Redesigning a minibinder against spore protease YyaC, one variant at a time

The target is spore protease YyaC from Bacillota.

Target sequence: MNRKGGLFSQERAKQYVSHTDSSAANQIQAILASSLRKAAGRPLVTVCIGTDRSTGDSLGPLVGTKLENMKLGRLHVYGTLSDPVHAVNMKDKLKDIHHIHKNPFIIAVDACLGRVKSVGSFQIGDGPLKPGAGVQKDLPEIGDVHINGIVNVSGFMEYFVLQNTRLHLVMSMANVLAEGLQLTDKTEGRQERLSPFHKLTRRI

Starting binder sequence: HPETEEERRARIAFARELRRRLRREYDRKQRLGLPSPITEPIFRRMMRFLERAKRKGGEEVNDKLAAVENVLDILQ

This is the structural model for those sequences.
Amino acid sequence: MNRKGGLFSQERAKQYVSHTDSSAANQIQAILASSLRKAAGRPLVTVCIGTDRSTGDSLGPLVGTKLENMKLGRLHVYGTLSDPVHAVNMKDKLKDIHHIHKNPFIIAVDACLGRVKSVGSFQIGDGPLKPGAGVQKDLPEIGDVHINGIVNVSGFMEYFVLQNTRLHLVMSMANVLAEGLQLTDKTEGRQERLSPFHKLTRRI
Amino acid sequence: HPETEEERRARIAFARELRRRLRREYDRKQRLGLPSPITEPIFRRMMRFLERAKRKGGEEVNDKLAAVENVLDILQ
Repeated sequence: MNRKGGLFSQERAKQYVSHTDSSAANQIQAILASSLRKAAGRPLVTVCIGTDRSTGDSLGPLVGTKLENMKLGRLHVYGTLSDPVHAVNMKDKLKDIHHIHKNPFIIAVDACLGRVKSVGSFQIGDGPLKPGAGVQKDLPEIGDVHINGIVNVSGFMEYFVLQNTRLHLVMSMANVLAEGLQLTDKTEGRQERLSPFHKLTRRI
Repeated sequence: HPETEEERRARIAFARELRRRLRREYDRKQRLGLPSPITEPIFRRMMRFLERAKRKGGEEVNDKLAAVENVLDILQ
């Protein structure tokens, strides 16, 4: 059954991971590893979207800040508490990222509101993220893979709800996602080092 | 899947409870002159939704009921 054609069937590739699942970080790594097979030699970049002006919107910057404190081999991180990527600076930040990295493979991370069943889960899929969904227009789509952290329920008074989201939940989610991205970084680095023929053909 | 009779009764009871909580919170803040993020238009929209939620169910209705509860819990 063709619902929207191949270009717009991104919803079928989306997967959900609850941050309370004891294997959540490994599930995140497994989902990303599948998508990263398309990244072949491209620089790996994560762009963590948000600000610390509200607890619900701080998921991205918290993840980015946690990743900065880790020893990452391959993954380049943008969007932290001290240097956020948000609606006002996103176009300029994306320009800089594409200048620094030739043809980067971008993992986009953002917070959103969603279904009550999905609060505390990550929605992960191929294709770009639409930042600030329902709030901002004219923002560029971002990413080859998207991760949406669902931090609260959509429906009423969404700015108020986002602003008053429990920090404990957001921190717990950020810990799990940062761990999942760290595992992804380790796996990508290990795969790079497994080919002795690659080293031989490139050295001469 | 279809809503069971027990689920329907629970939904109606929940909508009634939320209506009482919303009315109580709104009236308390108005009487005491306290600031409230629930404006009169938002209050009326929530009240109309809660009345509709007694008559119709579904996943969207359940999510919106949870959204009303969440707002009230924040204000508590």

Every structure and every verdict on binding below is computed, and no experiment stands behind any of them.

I38→F with E59→Y: keep or toss, on predicted binding? Toss; predicted binding falls sharply against the parent, meaning the best design so far, which here is the starting one. In the parent, the binder's I38 sits in a loop and rests against the target's M157, while E59 on helix 3 forms salt bridges with the target's R115 and K117. The model finds no dependable placement for this variant, so its new contacts can't be read. One likely factor is charge: tyrosine is neutral and cannot replace glutamate's salt bridges. The pair was tested together, so the share owed to I38→F stays open. The parent is unchanged.

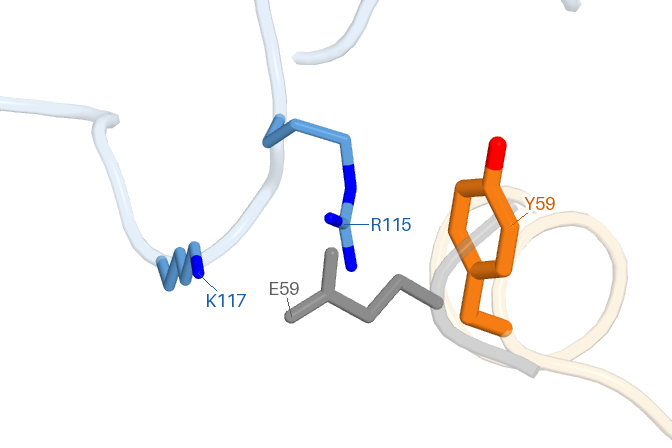
Close-up of E59→Y, with the old side chain in gray, the new one in orange and the target's R115 and K117 in blue. Throughout, dashed lines are the polar contacts of just the one model drawn; some don't hold up in repeat predictions, and the text doesn't count them.

Does combining R45→M with A67→V compromise predicted recognition of the target? Yes, severely, and the parent stays as it was. The binder's R45, on helix 2, lies against the target's F156, and A67, on helix 3, sits against the target's G155. Methionine removes a positive charge at the first position, and valine adds apolar bulk at the second. Again the model settles on no trustworthy pose, so the contacts cannot say which substitution does the harm.

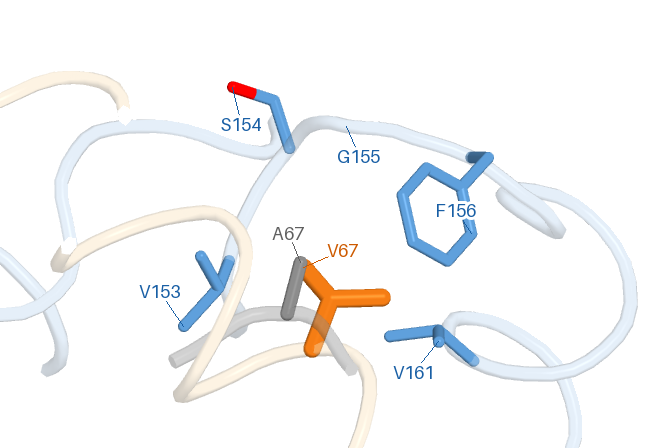
Close-up of A67→V, with the target's V153, S154, G155, F156 and V161.

When comparing with the parent, could you kindly tell me whether the variant with R45→E and V61→T has improved predicted binding? No, it declines by a wide margin, and the parent is kept. R45→E reverses a charge on helix 2, and the residue now touches the target's M157 instead of F156. V61, on helix 3, has no steady contact with the target before or after the change to threonine. The whole pose shifts: the binder's I42 and M46 gain the target's F160 and D63 gains V116, but P37 and I38 let go of M157, and E59 loses its salt bridge with K117. Those losses probably outweigh the gains, though the contacts don't reveal which substitution causes the shift.

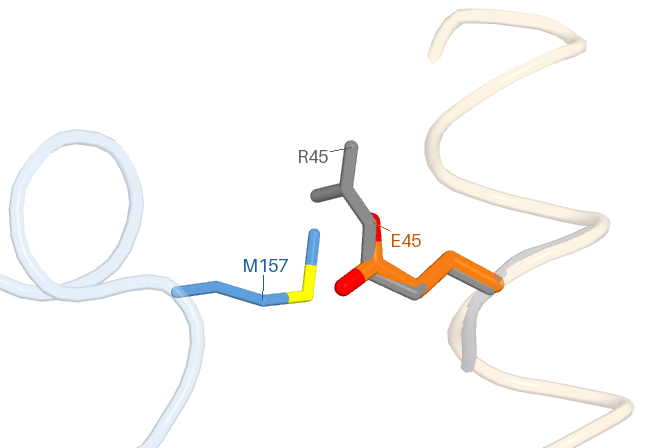
Close-up of R45→E, with the old binder laid onto the new pose and the target's M157 shown.

Which better describes the variant with I38→T and V71→W: a stronger predicted binder than the parent, or a weaker one? A much weaker one, so neither substitution is carried forward. Both original side chains, I38 in the loop and V71 on helix 3, meet the target's M157. Threonine is smaller and more polar than isoleucine, while tryptophan is far larger than valine. A poor fit at either place would be a reasonable suspicion, but the model offers no reliable pose in which to check it.

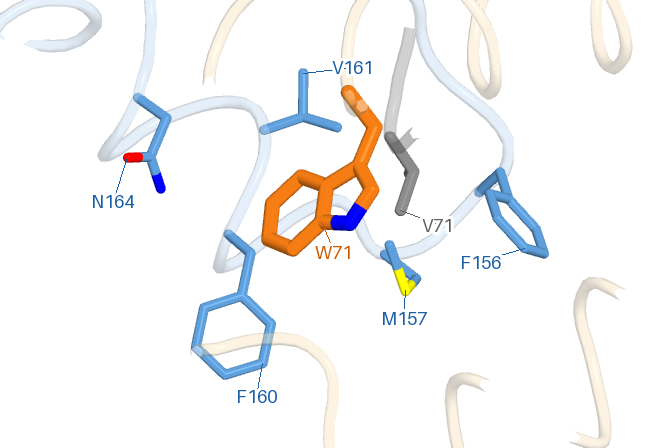
Close-up of V71→W, with the target's F156, M157, F160, V161 and N164.

Is predicted binding preserved, improved or reduced following P37→F and F49→I? Greatly reduced; the parent remains. Yet the substituted residues keep their partners: F37, in the loop, still touches the target's M157 and F160, and I49, on helix 2, still touches F156. The changes appear around them. The binder's D63 gains V153, and A67 and V71 gain F156, while I38 loses M157, K64 loses F156 and I74 loses V161. These modest exchanges don't clearly explain so large a drop.

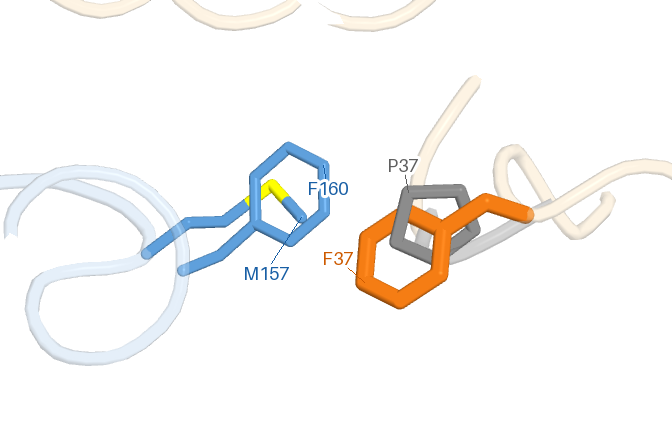
Close-up of P37→F, with the target's M157 and F160.

Is I38→F with A67→V something I'd regret ordering, on predicted binding? Probably; it comes out far worse than the parent, which stands. The first substitution puts an aromatic ring in the loop where I38 meets the target's M157, and the second puts a larger apolar side chain on helix 3 where A67 meets G155. No dependable pose emerges, so there is no contact evidence to divide the blame.

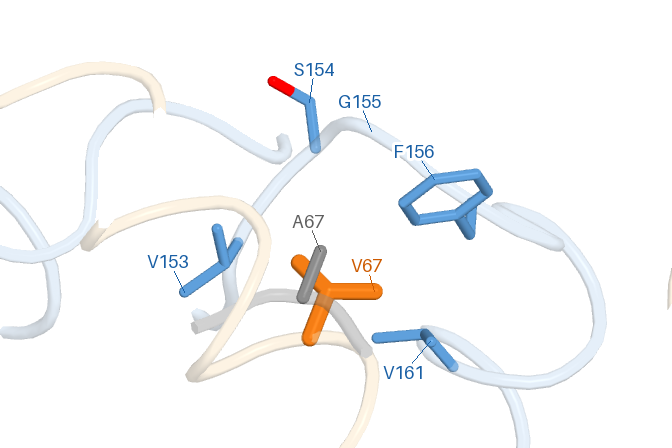
Close-up of A67→V in the variant that also carries I38→F, with the target's V153, S154, G155, F156 and V161.

D63→E with V71→F: keep or toss, on predicted binding? Toss; the predicted loss is large, and the parent is retained. Both positions are on helix 3. E63 keeps the salt bridge with the target's R115 but loses D63's hydrogen bond to the backbone of V116. F71 reaches F156 and F160 as well as M157, and the binder's N70 gains V153. Meanwhile P37 and I38 lose M157, and F49 loses F156. The larger ring may crowd out neighboring contacts, so more contact at one residue need not mean a better interface. The two substitutions cannot be separated.

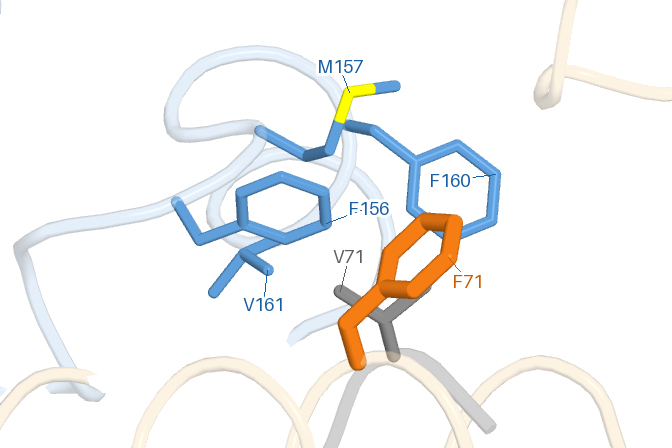
Close-up of V71→F, with the target's F156, M157, F160 and V161.

Does pairing I38→Y with M46→Y compromise predicted recognition? Yes, it is plainly worse, and the parent stays. Y38, in the loop, still touches the target's M157. Y46, on helix 2, keeps F156 and adds a hydrogen bond to the backbone of G155. Elsewhere, the binder's N70 gains V153 and V71 gains F156 and F160, but I42 loses M157, F49 loses F156 and E59 loses its salt bridge with K117. The new hydrogen bond apparently doesn't repay those losses.

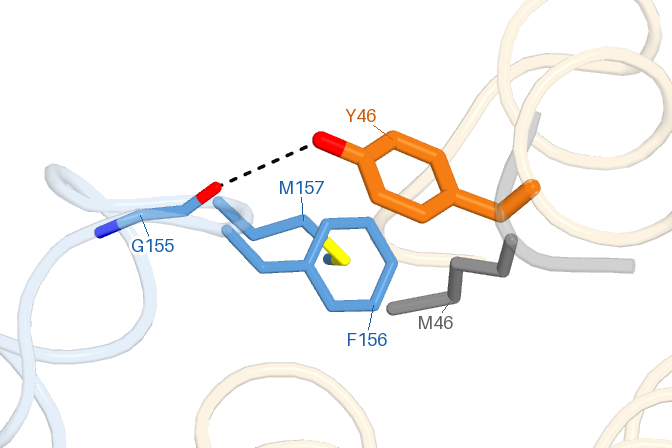
Close-up of M46→Y, with the target's G155, F156 and M157.

When comparing with the parent, could you kindly tell me whether A67→N alone improves predicted binding? Yes, it improves, and N67 is carried forward into a new parent. Where A67 touched only the target's G155, N67 touches V153, S154, G155 and F156 and makes a hydrogen bond to the backbone of F156. The cost is I74's contact with V161. Asparagine and valine are similar in size, so polarity is the likelier advantage here: asparagine's side chain can hydrogen-bond, and valine's cannot.

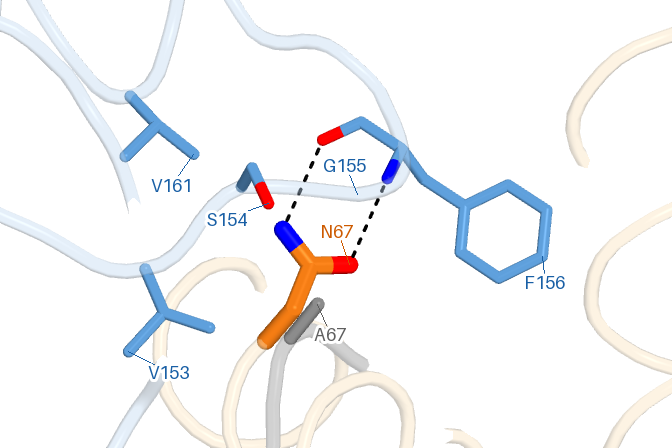
Close-up of A67→N, with the target's V153, S154, G155, F156 and V161.

Which better describes the variant with N62→E and N67→S: a stronger predicted binder than the parent, or a weaker one? A stronger one, so E62 and S67 both join the parent. S67 gives up N67's packing but keeps the hydrogen bond to the backbone of the target's F156, and the binder's I74 regains V161. Serine is smaller than asparagine, which may leave its neighbor more room. E62, also on helix 3, goes from no steady contact to a faint one with V116. How much each substitution contributes is unresolved.

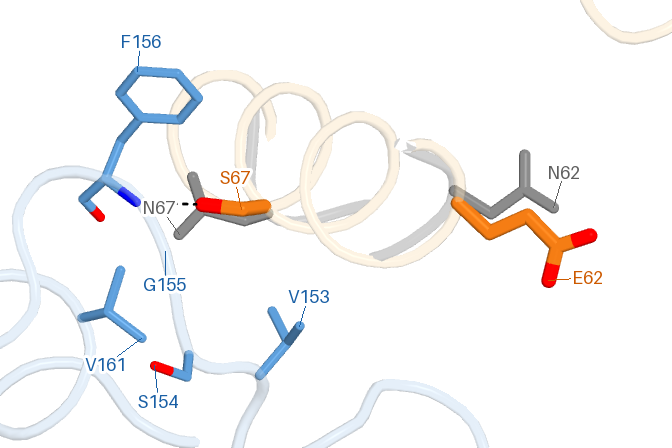
Close-up of N67→S and N62→E, with the target's V153, S154, G155, F156 and V161.

Is predicted binding preserved, improved or reduced following A66→Y? Preserved, about level with the parent, so the substitution is not adopted. On helix 3, A66 touches the target's V116, and Y66 does the same. The much larger aromatic side chain is evidently tolerated, but it adds no new partner, which fits the flat result.

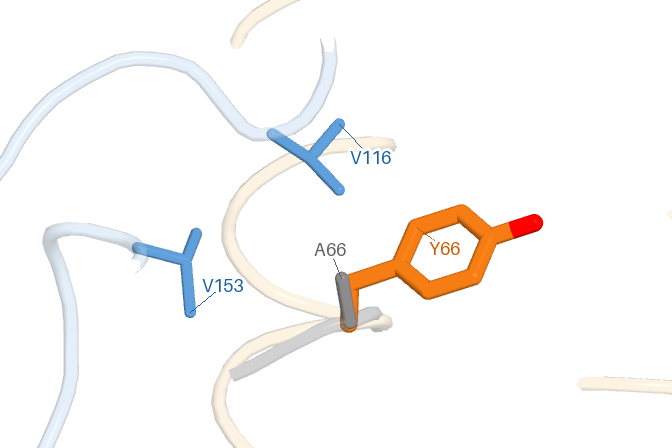
Close-up of A66→Y, with the target's V116 and V153.

Is F49→W with S67→D something I'd regret ordering, on predicted binding? Probably; it is far worse, and the parent keeps F49 and S67. W49, on helix 2, still meets the target's F156. D67, on helix 3, keeps the hydrogen bond to F156's backbone and adds contacts with V153, G155 and F156, while the binder's R45 touches F156 more firmly. On paper nothing is lost, so the contacts don't explain the fall. The negative charge brought in at 67 is one possible cause, but the tryptophan could equally be responsible.

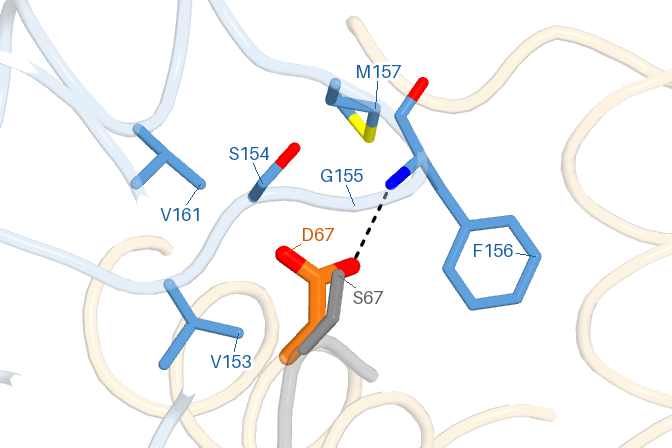
Close-up of S67→D, with the target's V153, S154, G155, F156, M157 and V161.

I74→E: keep or toss, on predicted binding? Toss; this single substitution brings a large predicted loss, and I74 stays. Near the end of helix 3, I74 lies against the target's F160, V161 and N164. E74 holds on to F160 and N164 but loses V161. The likely reason is that a charged side chain suits this largely apolar surface poorly.

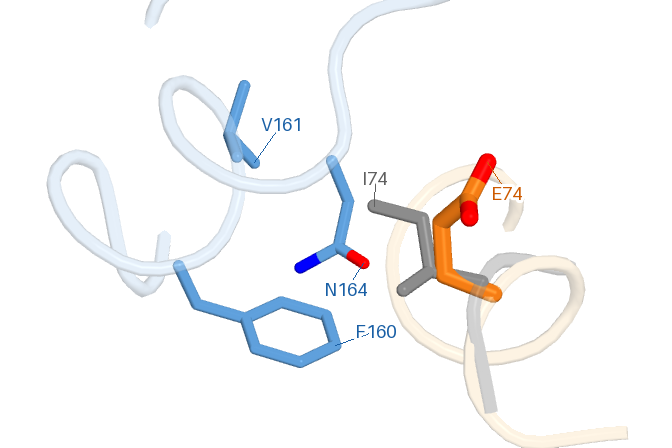
Close-up of I74→E, with the target's F160, V161 and N164.

Does R45→E, made alone, compromise predicted recognition? No, it is about the same as the parent, and R45 is kept. In this parent R45 only grazes the target's F156, whereas E45 rests against it more fully. The charge reversal seems to matter little here, perhaps because the contact is with an uncharged aromatic residue. The earlier failure of R45→E came with V61→T and in a different parent, so it cannot be pinned on the glutamate.

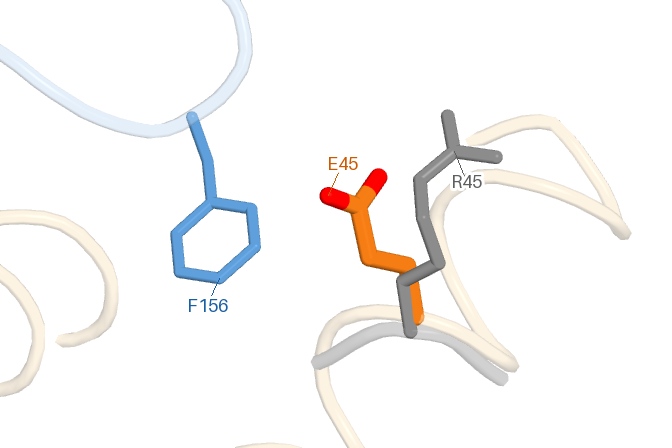
Close-up of R45→E, with the target's F156.

When comparing with the parent, could you kindly tell me whether N70→T with V71→I improves predicted binding? Yes, it improves, and both substitutions are carried forward. Both lie on helix 3. T70 trades N70's hydrogen bond with the target's N152 for light touches on N152, V153 and V161. I71 keeps M157 and adds F156 and V161. The binder's S67 also gains G155, while I74 loses V161. Isoleucine's slightly larger apolar side chain probably helps cover this patch, though threonine's share is not isolated.

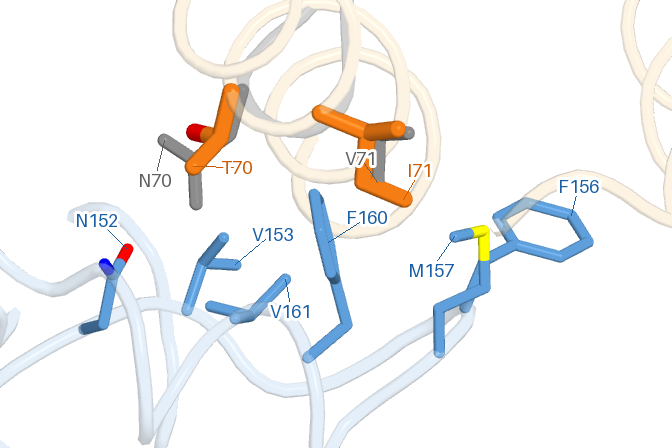
Close-up of V71→I and N70→T, with the target's N152, V153, F156, M157, F160 and V161.

The overall best is this last variant, which differs from the start by N62→E, A67→S, N70→T and V71→I. It is predicted to bind far better than the starting design.

Final binder sequence: HPETEEERRARIAFARELRRRLRREYDRKQRLGLPSPITEPIFRRMMRFLERAKRKGGEEVEDKLASVETILDILQ

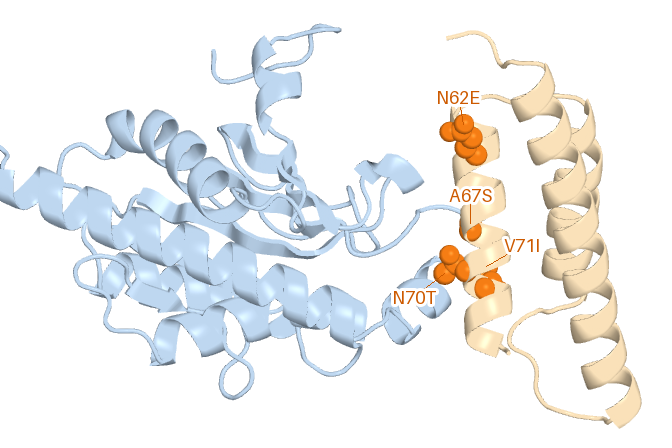
The whole final complex, with the target in pale blue, the binder in pale orange and the side chains that differ from the start as orange spheres.

What does this target want from a binder? The predictions favor an apolar core facing the target's F156, M157, F160 and V161, supplied by the binder's P37, I38, I42, M46, F49, V68, I71, I74 and L75. At 74 the evidence is clean: keep isoleucine and avoid glutamate. At 71, isoleucine appears in a winning pair, while phenylalanine and tryptophan appear only in losing ones. Every pair that alters I38, P37 or F49 loses, which favors leaving them alone, although none was tested singly.

At 67, the predictions favor a small or medium neutral polar side chain that hydrogen-bonds to F156's backbone. Asparagine helps on its own and serine helps alongside N62→E; valine and aspartate appear only in losing pairs. Near the target's positive R115 and K117, they favor keeping acids at 59 and 63, with the caution that both were altered only in pairs. Positions 45 and 66 look more forgiving, since R45→E and A66→Y each leave predicted binding about level when made alone. Above all, don't judge a substitution by added contacts: several variants gain them and still come out worse.